# Designing a minibinder against a plasmid stabilization protein

A surface that mixes exposed hydrophobic groups with charged ones poses a double problem: a binder must cover the former without leaving the latter stripped of water and unpaired. The site considered here, on a plasmid stabilization protein from the Patescibacteria group, was such a surface. Every structure below was predicted, and every binding outcome was inferred from those predictions rather than measured.

Target sequence: MSWRVFVASSATKFVQRLPRKDATRIKFVLEKELSRDPYAGDIKKLAGEDNVWRRRVGSYRIFFEVYPVFQEVRVFDIERRGSNTY

Starting minibinder, 91 residues: MSSLFKAAEELGKLFGISDENVERMKEFISKNPDISDEELLEYFKQMFMMMWSEERFKKKRRTKSKKSEKRFRRRLRLFMKAAKKLIKENQ

Predicted complex (target, then binder):
């Protein structure tokens, strides 16, 4: 029913450096939304990968792997999108 | 059941899989005696891919070189080919 979510230490540190409001929103996604359904939200599967996904949350992108047989989600990177590139 | 254990052991030897992960493969096999070949192959694939993810997490960063990624993809293809053969041979 629920998914175990593991977050790489570098991604955790990135979240700790965010403005409080952004950190609160990202933590909610990591702790509640991904564990409930990793395929929800604004997600895109990365080309050339079997189990790597990106979820957009405001100006941020969360990169994660999904392992359905293990019911695990592994967040390996979080970054702020350069909105000016668009 | 014990014959699929041999498949897990041989995969471990061929691809340098830790004894801990080989034991996880055997435990999964024993808990799923009626598993289809396709489902078992998917389990083995995800186990192998998860081993790669654990290595990246231990390194504390998302560093992927093109050389490292190419090597991983080649090993994954070889692993899946071997797994398919060994599962068929040990049914």
């Amino acid at each position: 029913m629920s998914w175990r979510v593991f977050v790489a230490s570098s991604a955790t540190k990135f979240v700790q450096r965010l403005p409080r409001k952004d950190a609160t929103r990202i933590k909610f996604v990591l702790e509640k939304e991904l564990s409930r359904d990793p395929y929800a939200g604004d997600i895109k599967k990365l080309a050339g990968e079997d189990n790597v996904w990106r979820r957009r949350v405001g100006s941020y992108r969360i990169f994660f792997e999904v392992y359905p047989v293990f019911q695990e989600v592994r967040v390996f990177d979080i970054e702020r999108r350069g909105s000016n590139t668009y | 059941m014990s014959s699929l254990f041999k498949a897990a052991e041989e995969l471990g030897k061929l691809f340098g899989i830790s004894d801990e992960n080989v034991e996880r493969m055997k435990e999964f096999i024993s808990k799923n005696p009626d598993i289809s070949d396709e489902e078992l192959l998917e389990y083995f694939k995800q186990m192998f891919m998860m081993m790669w993810s654990e290595e990246r997490f231990k390194k504390k960063r998302r560093t992927k070189s093109k050389k490292s990624e190419k090597r991983f993809r080649r090993r994954l293809r070889l692993f899946m080919k071997a797994a398919k053969k060994l599962i068929k041979e040990n049914q």

The binder initially approached mainly through helix 3, which lay against target Tyr67, Val69, Phe70 and Phe76. Each trial mutated the working design, the best sequence up to that point. Residues belong to the binder unless marked as the target's.

Trial 1. Met49Gln + Met50Ile altered two helix 3 residues. Both rested on target Tyr67, to which Met49 also made a backbone hydrogen bond, and Met50 reached target Phe70. The pair came out ahead in the prediction and was kept. The ring contacts persisted without that bond, and Glu54 gained contact with target Arg74. Isoleucine may have packed more rigidly, but neither mutation was tested alone.

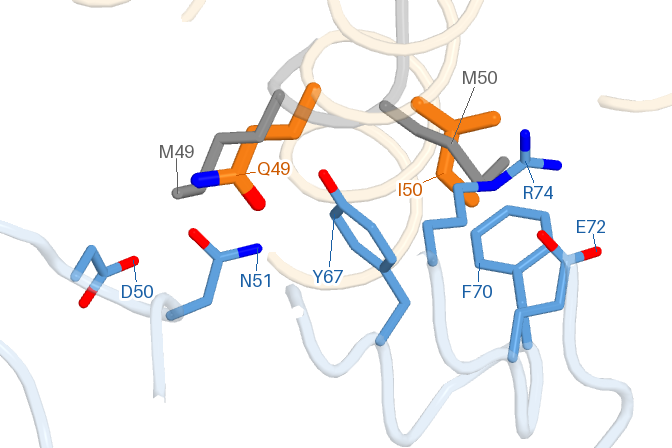
Met49Gln + Met50Ile near target Asp50, Tyr67 and Phe70, with old side chains gray, new ones orange and target residues blue. Dashes in these pictures mark polar contacts in a single prediction; only those that persist from model to model count as bonds in the text.

Trial 2. Thr63Arg lengthened a loop residue that had no stable target contact. The prediction was essentially unchanged, and threonine stayed. Arginine reached target Tyr86, apparently to little benefit.

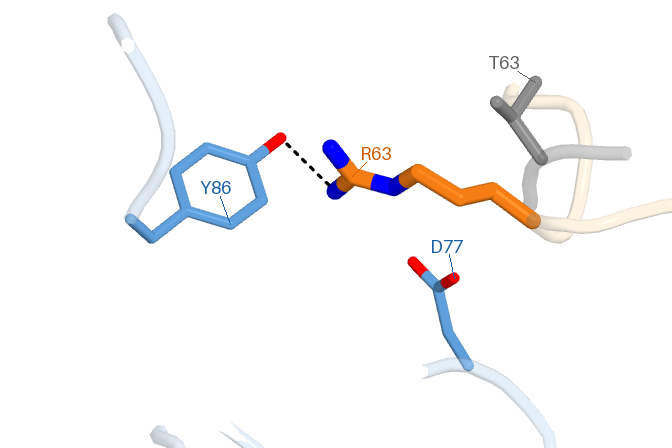
Thr63Arg with target Asp77 and Tyr86.

Trial 3. Phe57Glu replaced a helix 3 ring lying against target Ala8, Arg74 and Phe76. It was computed to be favorable and entered the working design. Glutamate still touched target Ala8 and hydrogen-bonded to the backbone and side chain of target Ser9, while Glu54 lost its packing against target Arg74. A polar group probably suited this edge of the site better than a ring.

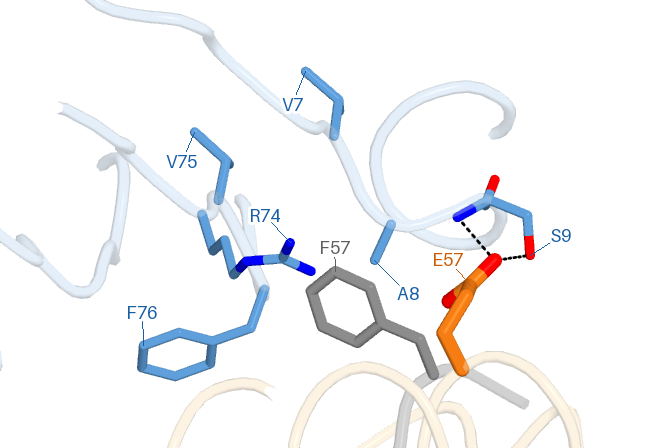
Phe57Glu among target Ala8, Ser9, Arg74 and Phe76.

Trial 4. Glu42Trp + Ser53Arg enlarged two helix 3 residues, the first grazing target Val69 and the second target Glu65 and Arg74. The variant greatly underperformed in silico. Tryptophan covered target Pro68 and Val69, while Arg53 took over the salt bridge from Arg56 to target Glu65. Competition between the arginines may have contributed.

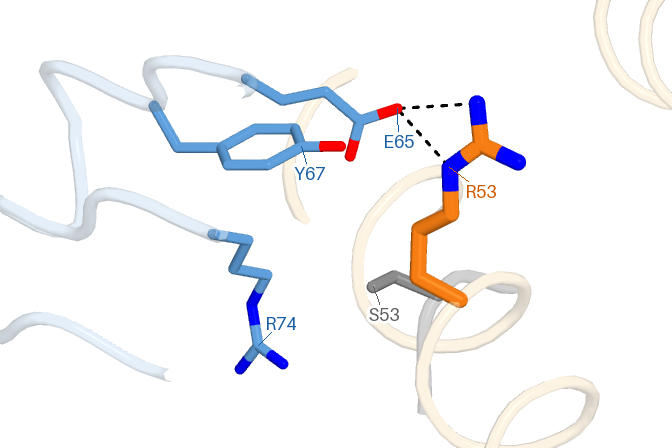
Ser53Arg beside target Glu65, Tyr67 and Arg74.

Trial 5. Gln49Trp + Arg73Asn removed a glutamine that hydrogen-bonded to target Asp50 and touched target Tyr67, along with a helix 4 arginine that brushed target Glu49. By the model, binding became far less likely. No reliable complex emerged, leaving the cause unresolved.

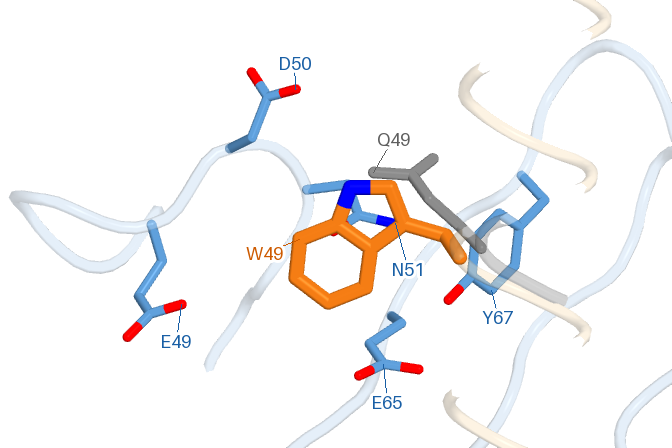
Gln49Trp near target Glu49, Asp50 and Tyr67.

Trial 6. Ile50Ser shortened the side chain seated against target Tyr67 and Phe70. This was expected to reduce affinity sharply. The binder could no longer be placed with confidence, suggesting that the two rings needed a substantial nonpolar partner, which a small hydroxyl-bearing residue could not supply.

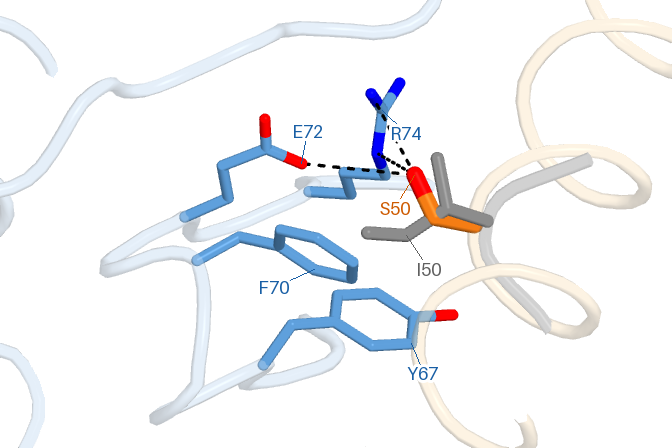
Ile50Ser facing target Tyr67 and Phe70.

Trial 7. Glu57Gln + Lys64Arg changed the partner of target Ala8 and Ser9, and a loop lysine that paired with target Glu65 and lay on target Phe76. The variant drew level in the prediction and was not adopted. Arg64 preserved both contacts, whereas Gln57 kept only target Ala8. The lost hydrogen bonds were perhaps dispensable, unless arginine compensated.

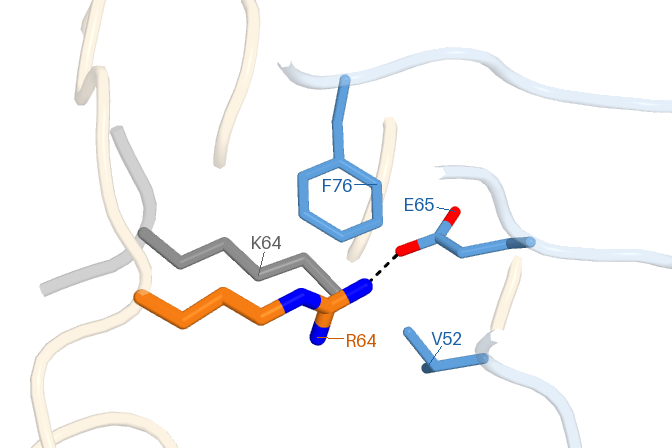
Lys64Arg with target Val52, Glu65 and Phe76.

Trial 8. Tyr43Leu + Lys64Tyr replaced the helix 3 ring covering target Val69 and Phe70, and the lysine bridging to target Glu65. The combination came out behind in the prediction. Leucine retained both contacts, and Tyr64 met target Val52 and Phe76 without a salt bridge. Arg24 now approached target Phe70 and Glu72, but also the like-charged target Arg74. A shifted fit may have been responsible.

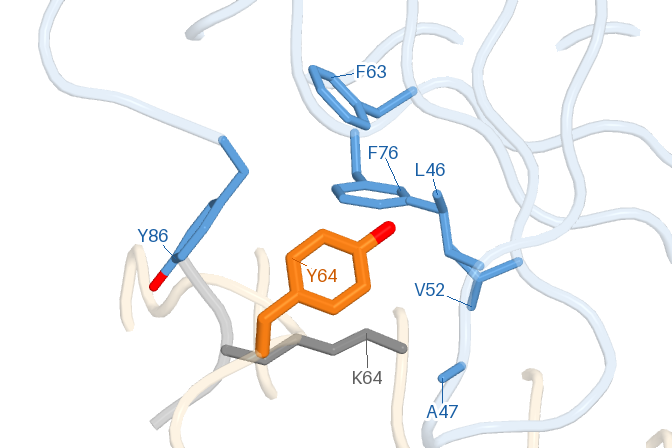
Lys64Tyr near target Val52 and Phe76, with the old binder laid onto the new pose.

Trial 9. Tyr43Met + Lys64Ser changed the same partners of target Val69, Phe70, Glu65 and Phe76. The computed effect was neutral, so the working design stood. Methionine kept the hydrophobic contacts, serine disengaged, and Glu54 lost its salt bridge to target Arg74. New contacts from Arg24 to target Phe70 and Glu72 possibly offset these losses.

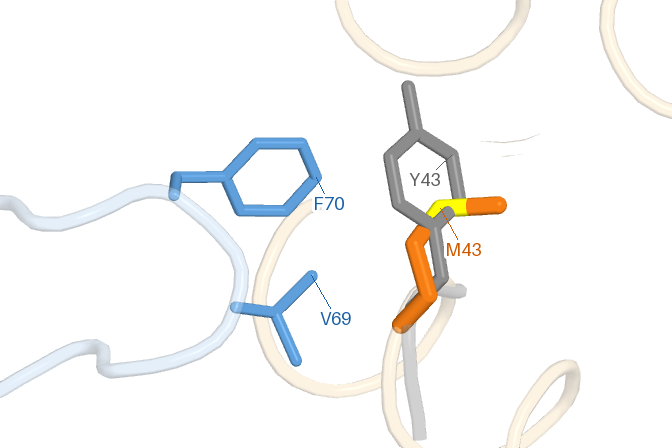
Tyr43Met against target Val69 and Phe70.

Trial 10. Tyr43Val + Lys45Asn shrank the residue over target Val69 and Phe70 and replaced a helix 3 lysine paired with target Asp50. The result was computed to be unfavorable. Valine reached only target Val69, asparagine made no lasting contact, and Glu54 again lost its bridge. Shorter reach, lost charge pairing or both could have been the cause.

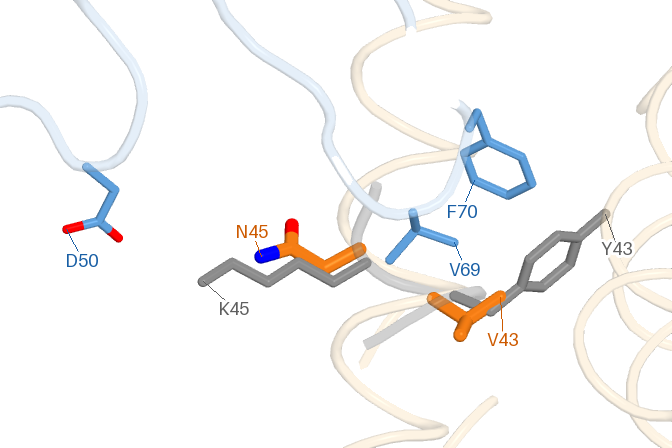
Tyr43Val + Lys45Asn with target Asp50, Val69 and Phe70.

Trial 11. Lys45Ala + Glu57Pro replaced the side chains bonded to target Asp50 and Ser9, respectively. The variant fell far behind in the prediction and yielded no dependable binding geometry. Proline, which lacks a backbone amide hydrogen, may have disrupted helix 3, although losing the lysine could also have mattered.

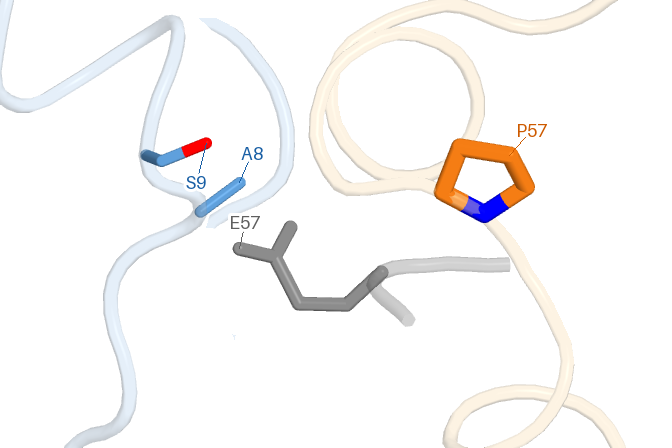
Glu57Pro near target Ala8 and Ser9, with the variant laid onto the earlier design's pose.

Trial 12. Phe28Tyr + Glu69Arg altered residues in helices 2 and 4, neither in steady contact with the target. The pair was expected to enhance affinity and was carried forward. Tyr28 only skimmed target Val69, but Arg69 bridged target Glu49 and Glu65. Thr63 settled on target Phe76, Lys64 moved to target Asp77, and Glu54 regained packing against target Arg74. Reversing the charge beside two carboxylates was the likelier explanation, though it was not isolated.

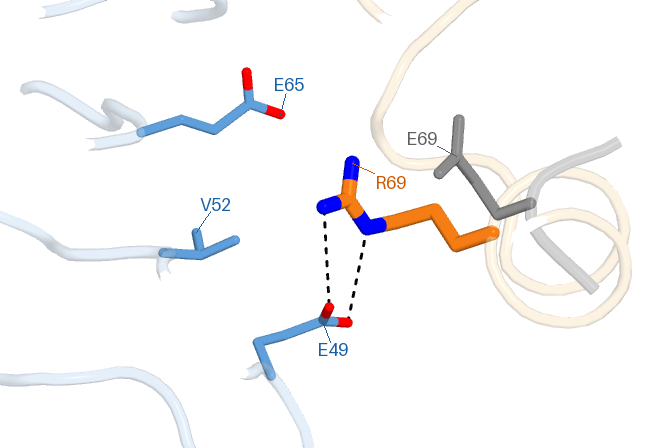
Glu69Arg near target Glu49, Val52 and Glu65.

Trial 13. Phe5Val trimmed a helix 1 residue away from the interface. It underperformed in silico. Valine made no target contact either, yet Arg69 lost its bridge to target Glu65, and Glu54 its packing on target Arg74. Direct contacts offered no explanation; the binder's own fold may have loosened.

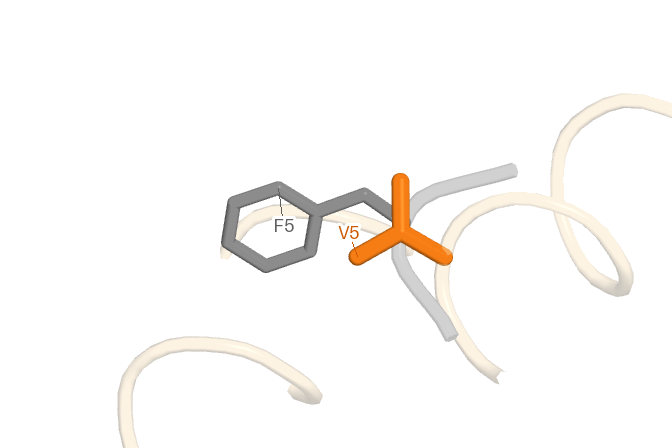
Phe5Val, with no target residue near enough to draw.

Trial 14. Ser53Arg, now alone, replaced a serine lightly touching target Glu65, Tyr67 and Arg74. The model rated this variant less likely to bind. Arg53 paired with target Glu65 and lay on target Phe76, but Arg56 and Arg69 lost the former and Thr63 the latter. The new contacts seemingly displaced more useful ones.

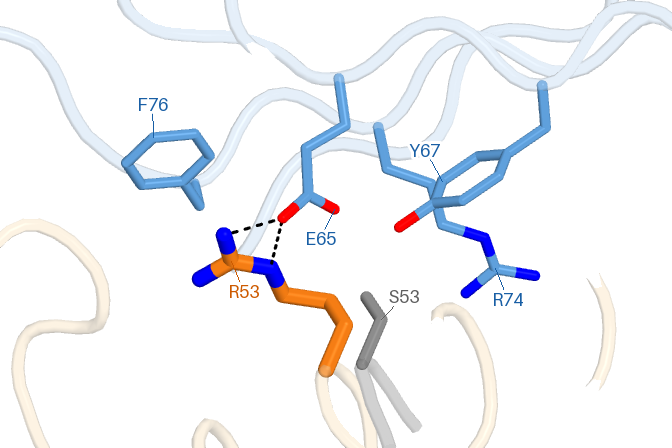
Ser53Arg among target Glu65, Tyr67, Arg74 and Phe76.

Trial 15. Ser53Arg + Gln91Arg changed that lightly engaged serine and the last residue of the chain, which had no target partner. Together they were computed to be unfavorable. Arg91 stayed unengaged, while Arg53 again displaced Arg56 and Arg69 from target Glu65, consistent with crowding.

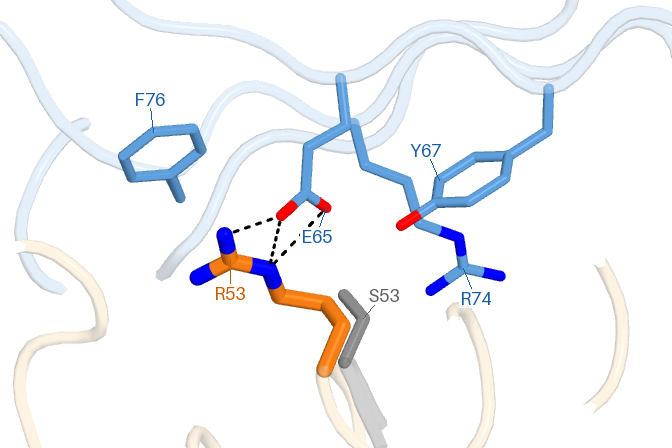
Ser53Arg with target Glu65 and Phe76.

Trial 16. Ile50Val + Arg69Ile modified the contact with target Tyr67 and Phe70 and the bridge between target Glu49 and Glu65. A large reduction in affinity was expected. Valine still touched both rings, but Ile69 merely grazed target Glu49, and Lys64 replaced Arg56 at target Glu65. Disrupted charge pairing was a plausible cause, perhaps compounded by thinner packing.

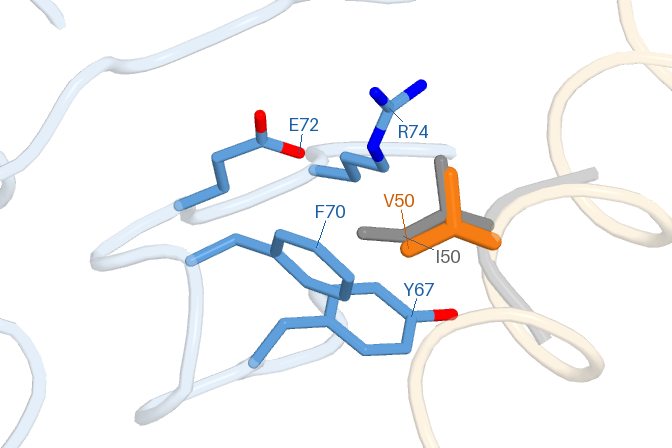
Ile50Val beside target Tyr67 and Phe70.

Trial 17. Arg73Phe replaced a helix 4 arginine that by now formed a salt bridge with target Glu49. The prediction put it behind the working design. The ring lay against that glutamate, and Arg69 lost target Glu65. A nonpolar face was probably a poor partner for a carboxylate.

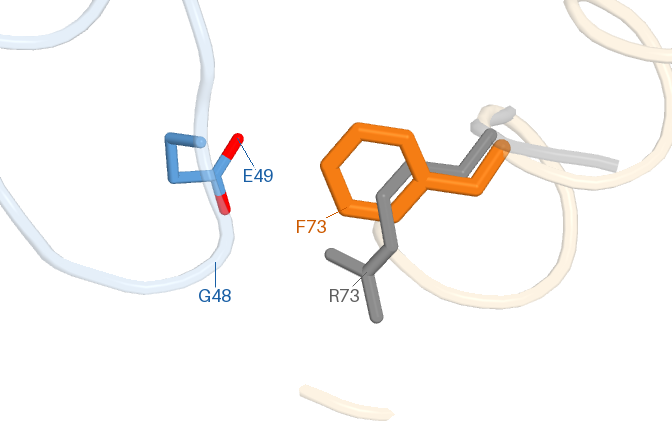
Arg73Phe near target Gly48 and Glu49.

Trial 18. Ser53Arg + Thr63Arg changed the serine bordering target Glu65 and the threonine on target Phe76. In silico, the pair underperformed. Arg53 took both target residues, Arg63 found no stable partner, Arg56 lost its bridge, and Glu57 lost its bonds to target Ser9. Arginine at position 53 again appeared to compete with its neighbors.

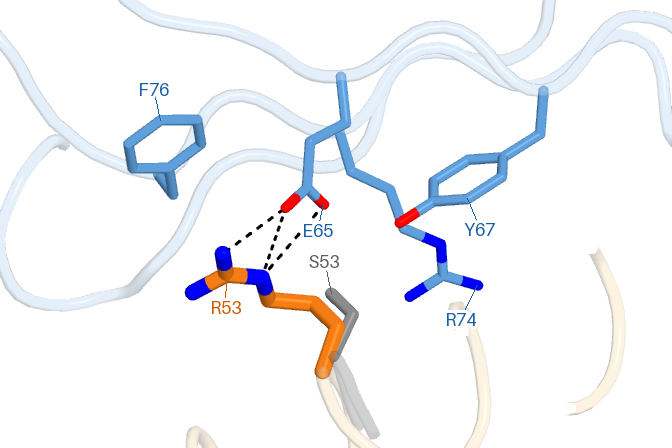
Ser53Arg alongside target Glu65, Arg74 and Phe76.

Trial 19. Arg56His replaced the helix 3 arginine paired with target Glu65. Binding became less likely, by the model. Histidine, shorter and mostly neutral, held no contact. Gln49, Thr63 and Arg69 also lost target Asp50, Phe76 and Glu65, respectively, suggesting that Arg56 helped position the wider interface.

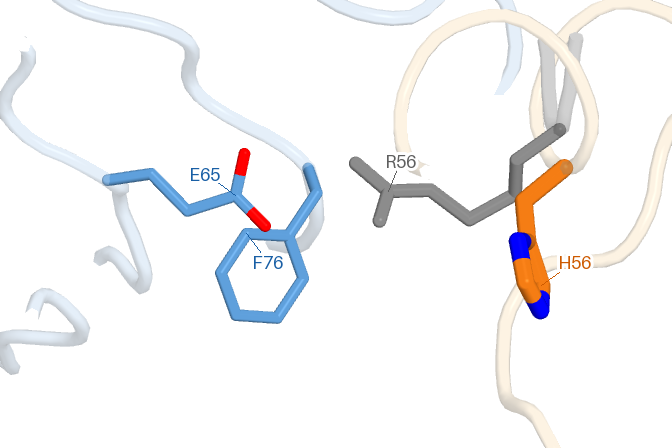
Arg56His with target Glu65 and Phe76.

The best design overall came from trial 12 and carried Phe28Tyr + Met49Gln + Met50Ile + Phe57Glu + Glu69Arg. It finished far ahead of the starting design in the prediction, with a confidently modelled interface.

Final sequence: MSSLFKAAEELGKLFGISDENVERMKEYISKNPDISDEELLEYFKQMFQIMWSEEREKKKRRTKSKKSRKRFRRRLRLFMKAAKKLIKENQ

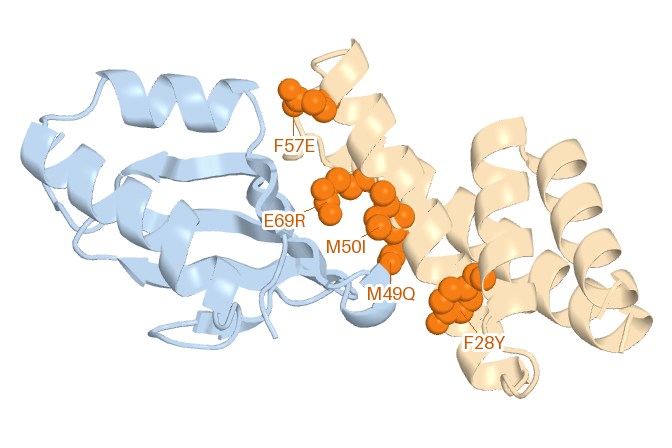
The final complex, with the target pale blue, the binder pale orange and side chains that differ from the start as orange spheres.

The predictions favored a hydrophobic center on helix 3, where Tyr43, Met47 and Ile50 covered target Tyr67, Val69 and Phe70, and Gln46 hydrogen-bonded to the target backbone. Position 50 appeared to need nonpolar bulk, while position 43 accepted methionine in one combination. Around this center they favored polar partners: Lys45 and Gln49 for target Asp50, Glu54 for target Arg74, and Glu57 beside target Ser9. Arg56, Arg69 and Arg73 supplied long, positive side chains for target Glu49 and Glu65. In the loop, Thr63 covered target Phe76, and Lys64 paired with target Asp77 and Glu79.

The predictions disfavored serine at position 50, replacing Arg56 or Arg73 with largely uncharged rings, and shrinking Phe5, despite its distance from the site. Tryptophan at 49 and proline at 57 were also suspect, though tested only in pairs. Position 53 was better left as serine, since arginine there gained its modelled salt bridge only by taking it from residues already in place.